# Designing a minibinder against VP5

The target, VP5: MKIYTIYDRKGEIMAPPFPAVNNALAIRQFQFLCTRPGSVEQPNTLHDCPEDFALYYIGEFDDKTMKYTENYPATLLSSALDYVSVKE

The starting binder: SNSSAYYYLDLALPLLKNEELKKKVKEVFISSKDLPEIYQKAKKVFKKFGNEFEWQIFMSYFIMLIRKAKQ

The predicted pose of the binder on its target:
């Protein structure tokens, strides 16, 4: 399985990594996360501050051998700005 | 026991709202000797007592643990 993260440029931290079958499905999941408006109870910073977030491919995990292979340097796939307009 | 495993478990457990699932996941960590055994037992636990969303949460923290174990 391929492993991805969302990098917060302003916070300088990686989100907990998540698996996907391929880049296209990871991008689709990222797009869904970015395009959902937040609320007061559950803010969505990917939507509200899209300039700060980007999707990266960071490695692969084989769950039959328990082997993790790092993809270094991480591959930039997409920015939240690809799906969410900054305010006027 | 592996202190790194318990650290990542402690980050994941609050995100699981099903109390029976949380108890079962803790039991997997306590009863398992290595990471392959944790993975196989956890997969069965989430299939029976959880859902795909909760499994994805667990997998996020399990991958963090596997990456640390490679260092």
């Amino acid at each position: 399985m391929k492993i991805y993260t969302i990098y917060d440029r302003k916070g300088e931290i990686m989100a907990p990594p998540f698996p996907a079958v391929n880049n296209a499905l990871a991008i689709r999941q990222f797009q869904f996360l970015c395009t959902r408006p937040g609320s007061v109870e559950q803010p969505n910073t990917l939507h509200d501050c899209p300039e700060d977030f980007a999707l990266y491919y960071i490695g692969e995990f084989d769950d039959k051998t328990m082997k993790y292979t790092e993809n270094y340097p991480a591959t930039l796939l997409s920015s939240a700005l690809d799906y969410v307009s900054v305010k006027e | 026991s592996n202190s790194s495993a318990y650290y990542y478990l402690d980050l994941a457990l609050p995100l699981l709202k099903n109390e029976e699932l949380k108890k079962k996941v803790k039991e997997v960590f306590i009863s398992s000797k290595d990471l392959p055994e944790i993975y196989q037992k956890a997969k069965k636990v989430f299939k029976k007592f959880g859902n795909e969303f909760e499994w994805q949460i667990f997998m996020s923290y399990f991958i963090m643990l596997i990456r640390k174990a490679k260092q």

All structures and binding outcomes here were predicted by computer, and none was measured.

## Helix 4 and the target's F61 and Y68

Round 1 made the binder mutations K43E+I63K+I66F. K43 had grazed the target's D63, I63 had rested against its I3, P17 and F61, and I66 against its F61 and Y68. The bottom line was far poorer predicted binding than for the starting design, which stayed the baseline. No reliable complex emerged. A lysine among nonpolar residues may have been costly, though three simultaneous mutations left the cause open.

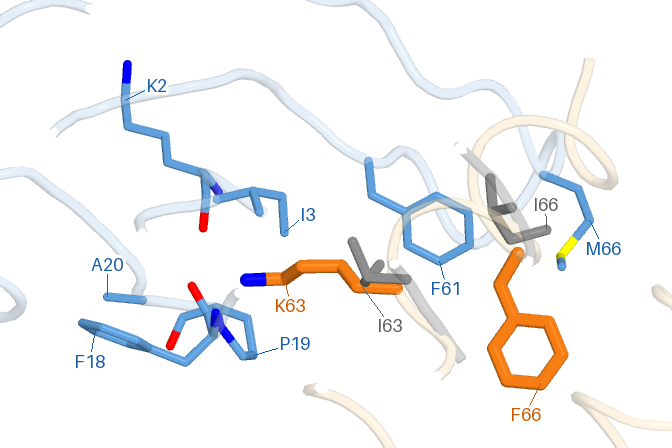
I63K and I66F, overlaid on the earlier pose near the target's I3, F18 and F61, with old side chains gray, new ones orange and target residues blue. Only one of the repeated predictions is pictured each time, with dashes for its possible hydrogen bonds; the text counts only contacts that most of the models share.

Round 2 tried R67E alone. The arginine had lain against the target's Y68, hydrogen-bonded to it, and formed a salt bridge with the target's E70. The mutant was expected to bind far less avidly than the baseline, and it could not be placed with confidence. Reversing the charge probably turned attraction to E70 into repulsion.

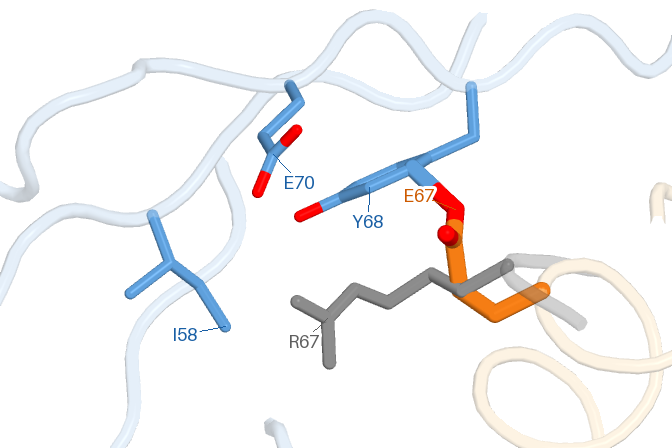
R67E beside the target's I58, Y68 and E70.

Round 3 combined L35I+Y39E+R67Q. Besides R67, it changed two residues on helix 3: L35, which brushed the target's M66, and Y39, which contacted M66 and hydrogen-bonded to the target's D63. What these mutations did to predicted binding was weaken it greatly, leaving no dependable pose. One plausible cause was a glutamate facing the acidic D63.

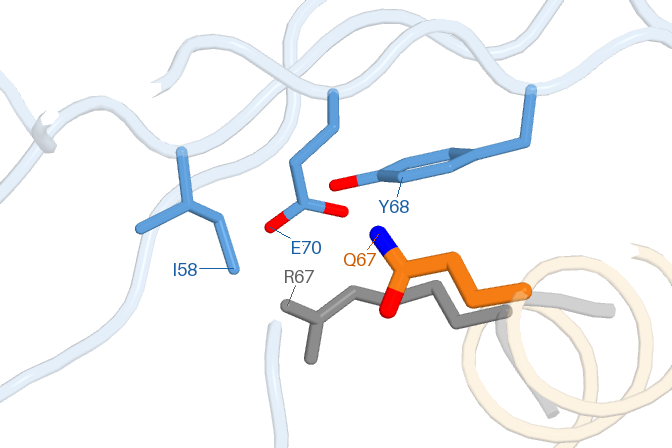
R67Q, overlaid on the earlier pose near the target's Y68 and E70.

Round 4 tested S60R, replacing a serine that hydrogen-bonded to the backbone of the target's P17. Predicted binding came out poorer, and the baseline stood. The arginine lay along the target's P16, P17 and F18 without that bond, while the binder's K70 gained one to the target's Y68 backbone. A short hydroxyl side chain apparently suited this spot better than a long, charged one.

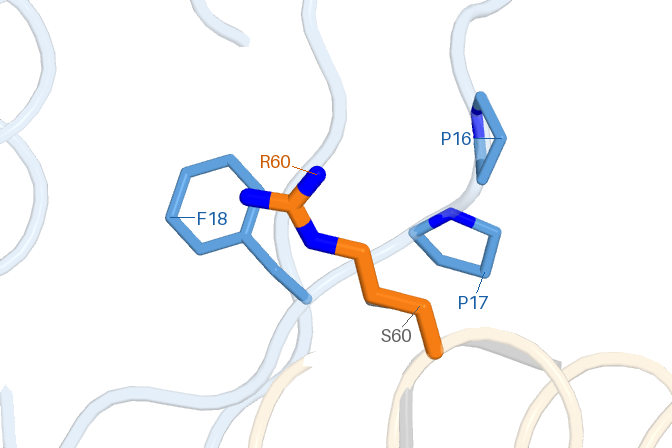
S60R with the target's P16, P17 and F18.

## Helices 3 and 4 around the target's M66

Round 5 introduced L35H+K43E+F62H+I63V. L35 and F62 had flanked the target's M66, K43 had skimmed its D63, and I63 had met its I3, P17 and F61. This mutant was predicted to bind far less avidly than the baseline. Its position was uncertain, but two polar histidines may have been poor partners for a greasy methionine.

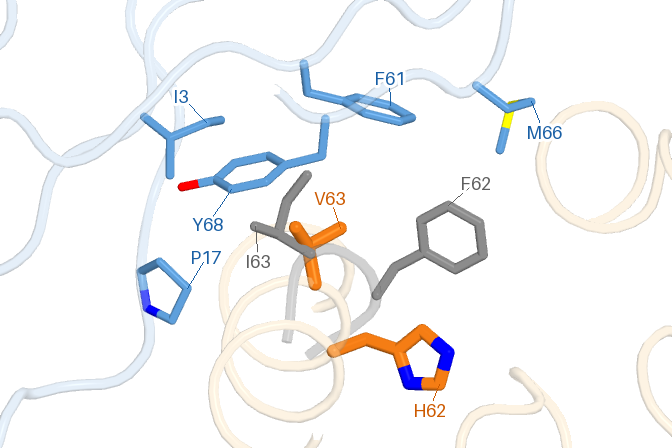
I63V and F62H, overlaid on the earlier pose near the target's I3, F61 and M66.

Round 6 made L35T+Y39D+Q56F+F62L. L35, Y39 and F62 had all touched the target's M66, Y39 also bonding to its D63, while Q56 had just reached its P19. The modelled effect was to weaken binding severely, and no convincing complex formed. Shrinking three neighbors of M66 and setting an acid beside D63 could each have contributed.

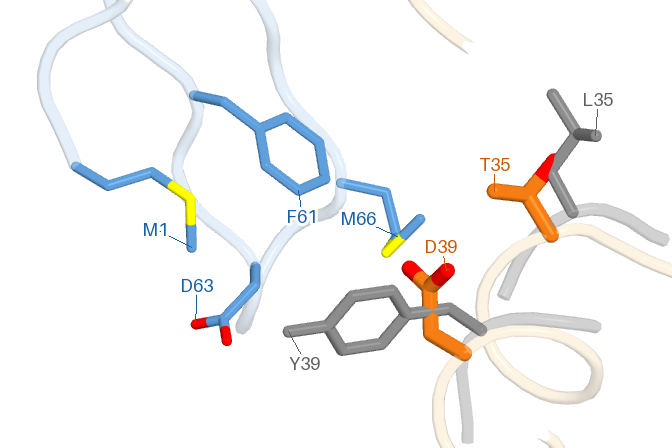
Y39D and L35T, overlaid on the earlier pose near the target's D63 and M66.

Round 7 tried L35Y+Q56K+M64F+K70N. M64 had sat against the target's P16 and P17, whereas L35, Q56 and K70 had only grazed its M66, P19 and Y68, respectively. The bottom line was much poorer predicted binding, with no trustworthy pose. Rigid rings at 35 and 64 may have fitted badly, though neither was tested alone.

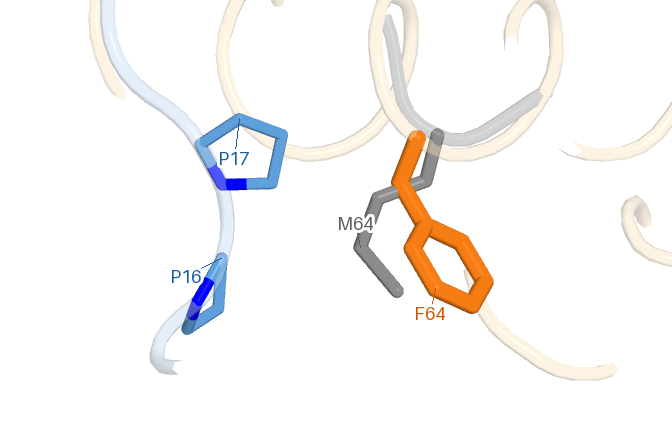
M64F beside the target's P16 and P17.

Round 8 tested P36K, changing a helix 3 proline that leaned on the target's M66. The mutant was expected to bind more avidly, and it became the baseline. The lysine touched the same methionine, so its own contacts did not explain the gain. Proline restricts the backbone, and removing it may have let the helix settle better.

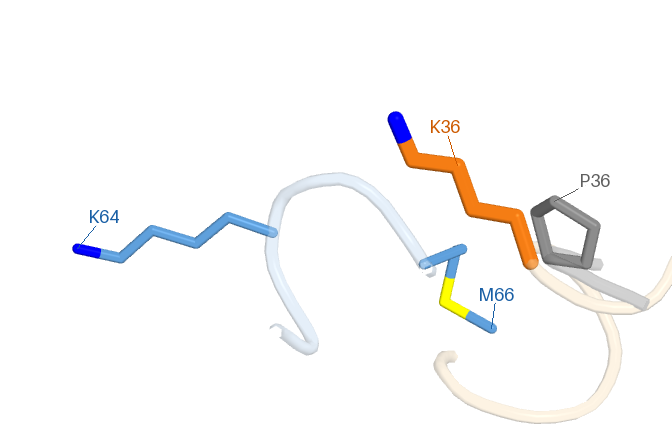
P36K with the target's K64 and M66.

Round 9 added Y39M+F62I+I66R+R67D. In the new baseline, Y39 and F62 both touched the target's F61 and M66, and Y39 still bonded to its D63. I66 met the target's F61 and Y68, and R67 its Y68 and E70. Together the mutations sharply weakened computed binding, and no pose was credible. Suspects included two lost aromatic rings, a charge against F61 and another acid near E70.

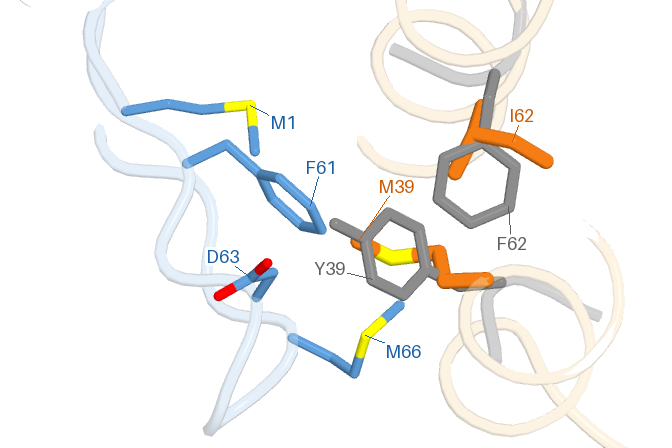
Y39M and F62I, overlaid on the earlier pose near the target's F61, D63 and M66.

## The C-terminal end of helix 4

Round 10 tried I66V, trimming one carbon from a side chain that contacted the target's F61 and Y68. Predicted binding was essentially unaffected, so the baseline was retained. Valine kept F61 but no longer reached Y68. The binder's M59 and I63 lost touch with F61, and I63 picked up the target's P19. The nonpolar surface seemed able to absorb a small rearrangement.

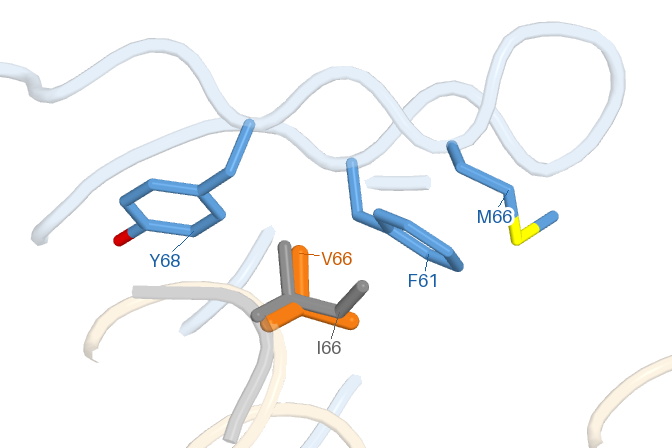
I66V with the target's F61, M66 and Y68.

Round 11 combined Q56M+S60M+I63N+K70M. Q56 had brushed the target's F18 and P19, S60 and K70 had bonded to its backbone at P17 and Y68, and I63 had met its I3, P17 and F61. The mutant was expected to bind far less avidly than the baseline, and its placement was unresolved. Methionine side chains could not replace those hydrogen bonds, and asparagine was probably too polar for position 63.

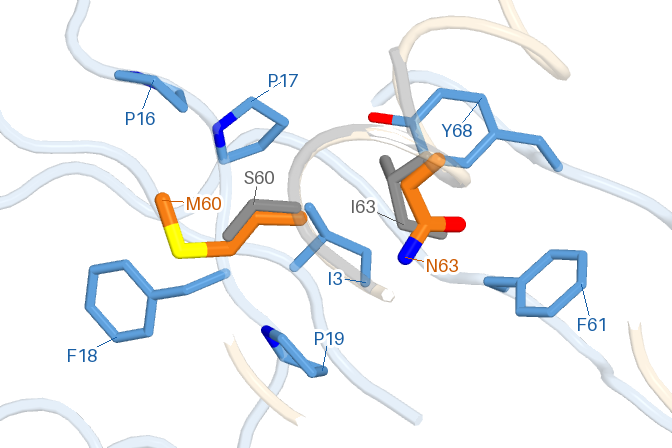
I63N and S60M, overlaid on the earlier pose near the target's I3, P17 and F61.

Round 12 made Y39R+Q56E+I66L. Y39 had engaged the target's F61, D63 and M66, Q56 had skimmed its F18 and P19, and I66 had touched its F61 and Y68. What this did to modelled binding was weaken it drastically, with no reliable complex. Arginine could in principle pair with D63, but may have been a poor substitute for tyrosine's flat ring.

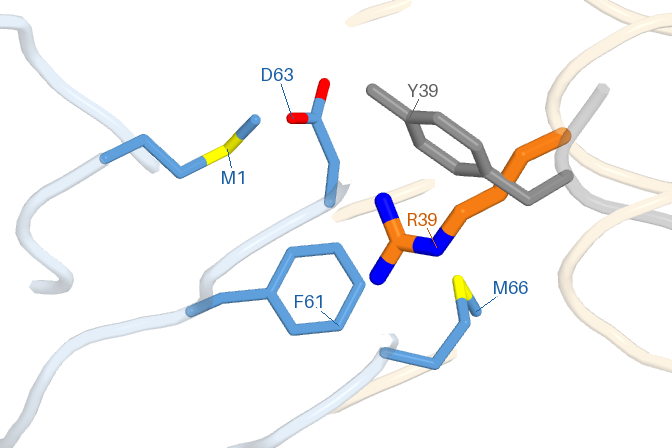
Y39R near the target's F61, D63 and M66.

Round 13 tried I63L+I66V+K70Q. The two isoleucines had spanned the target's I3, P17, F61 and Y68, and K70 had lain against Y68 while bonding to its backbone. The bottom line was improved predicted binding, and all three were carried forward. L63 touched I3 and F61, V66 touched F61, and Q70 preserved both interactions with Y68.

Elsewhere, the binder's L35 settled against the target's M66, and K36 bonded to the target's K64 backbone. The binder's M59 lost the target's M1 and F61, and R67 lost its hydrogen bond to Y68. The gain may have reflected a better overall seating of both helices, but no single mutation could be credited.

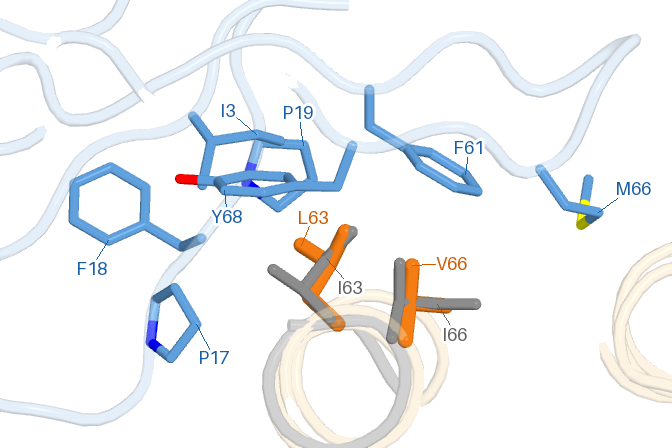
I63L and I66V with the target's I3, P17, F61 and Y68.

Round 14 introduced A12L+L15E+I30N+R67I. The first three sites, on helices 1 and 2, had no lasting target contact, while R67 still touched the target's Y68 and paired with its E70. The mutant was predicted to bind more avidly and became the baseline. I67 lay against Y68, and the other three stayed off the interface. The binder's M59 regained the target's M1, L63 reached its P19, and Y39 lost its F61.

The salt bridge was thus dispensable here, suggesting that R67E had suffered more from its negative charge than from the missing arginine. The distant mutations might also have helped through the fold.

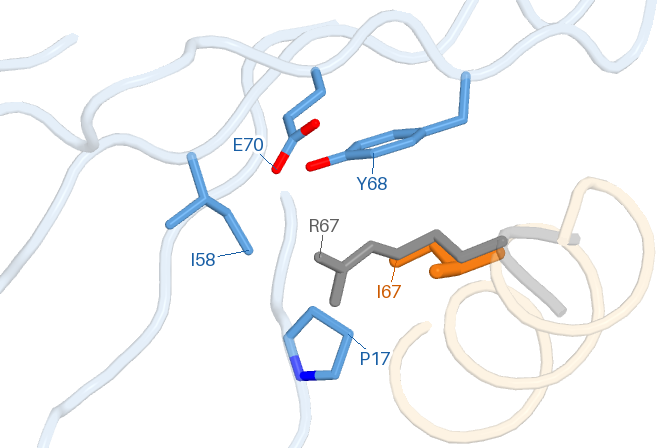
R67I with the target's I58, Y68 and E70.

## Helix 3 and the target's D63–K64 loop

Round 15 made L35N+Y39K+S60V. L35 and Y39 had pressed against the target's M66, and Y39 and S60 had hydrogen-bonded to its D63 and P17 backbone, respectively. These mutations greatly weakened predicted binding, leaving the pose in doubt. Removing both hydroxyls and reducing the nonpolar cover on M66 were plausible causes.

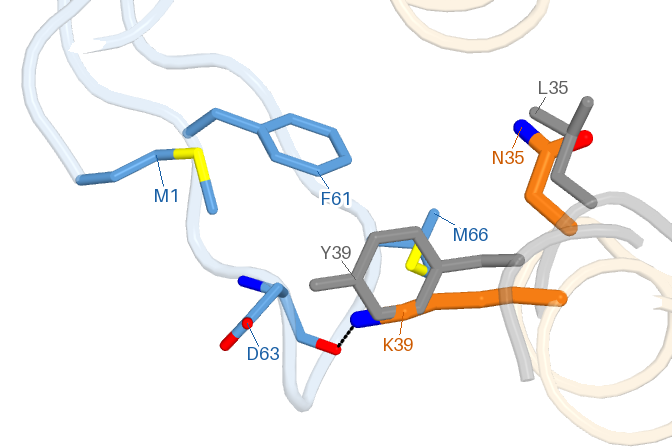
Y39K and L35N near the target's D63 and M66.

Round 16 tested K36F. The lysine had touched the target's M66 and bonded to its K64 backbone. Predicted binding came out about the same, and K36 was kept. Phenylalanine held the M66 contact without the hydrogen bond, so neither that bond nor the charge appeared essential. This fitted the idea that losing proline had mattered in round 8.

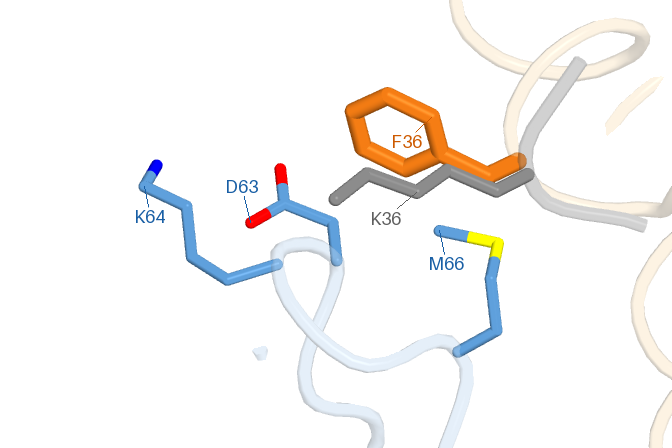
K36F with the target's D63, K64 and M66.

Round 17 combined L35Q+Y39H+Q70R. L35 and Y39 had covered the target's M66, with Y39 bonded to its D63, and Q70 had engaged its Y68. The mutant was expected to bind far less avidly than the baseline, and no pose could be trusted. Histidine may have been too short to stand in for tyrosine, and glutamine too polar for M66.

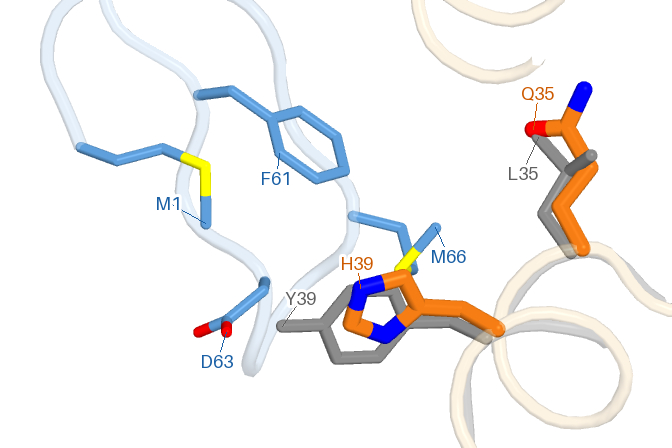
Y39H and L35Q near the target's D63 and M66.

## Helix 4 across the target's P19 and F61

Round 18 tried M59S+V66I+I67Q. M59 had touched the target's M1 and P19, V66 its F61, and I67 its Y68. The effect on computed binding was to weaken it heavily, with no dependable complex. Since isoleucine had served at 66 before, the polar replacements at 59 and 67 were likelier causes.

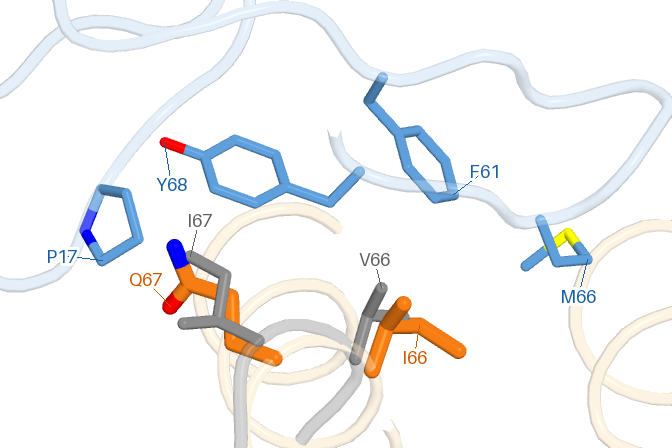
V66I and I67Q near the target's F61 and Y68.

Round 19 tested the reversion L63I. The leucine by then contacted the target's I3, P17, F18, P19 and F61. The bottom line was essentially unchanged predicted binding, and L63 stayed. Isoleucine kept I3, P17 and P19, while the binder's M59 took up contact with F61, perhaps compensating.

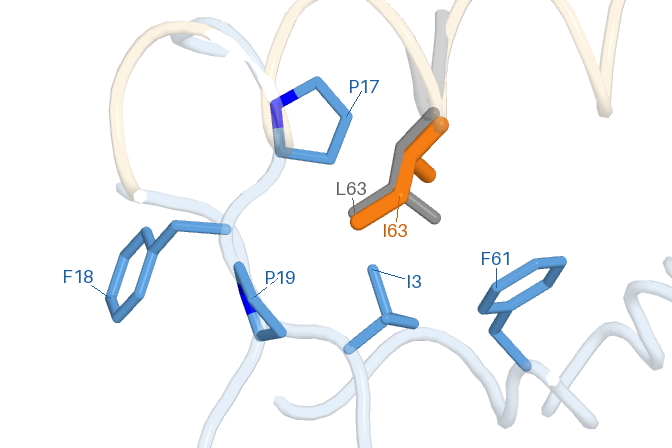
L63I with the target's I3, P17, F18, P19 and F61.

## What VP5 wants from a binder

The best design came from round 14 and carried A12L+L15E+I30N+P36K+I63L+I66V+R67I+K70Q. It had a confidently modelled interface and was predicted to bind far better than the start.

Its sequence: SNSSAYYYLDLLLPELKNEELKKKVKEVFNSSKDLKEIYQKAKKVFKKFGNEFEWQIFMSYFLMLVIKAQQ

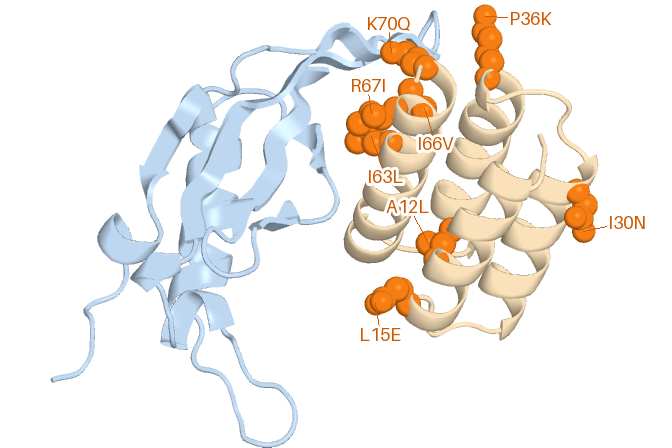
The final complex, with the target pale blue, the binder pale orange and side chains that differ from the start as orange spheres.

The predictions favor a largely nonpolar face on binder helix 4. Leucine or isoleucine at 63 sits at its center, among the target's I3, P17 and P19. Around it, M59 meets the target's M1 and P19, M64 its P16 and P17, F62 its F61 and M66, valine or isoleucine at 66 its F61, and I67 its Y68. The binder's S60 and Q70 add hydrogen bonds to the target backbone at P17 and Y68.

On helix 3, the predictions favor keeping L35 and Y39 against the target's M66, with the tyrosine bonded to the target's D63. Every variant that changed either fared far worse, although neither was mutated alone. Position 36 accepts lysine or phenylalanine, and proline appears less suitable.

The clearest things to avoid, each tested singly, are glutamate at binder position 67 and arginine at 60. On the weaker evidence of combined mutations, the predictions also disfavor polar or charged residues at 59, 62, 63 and 66.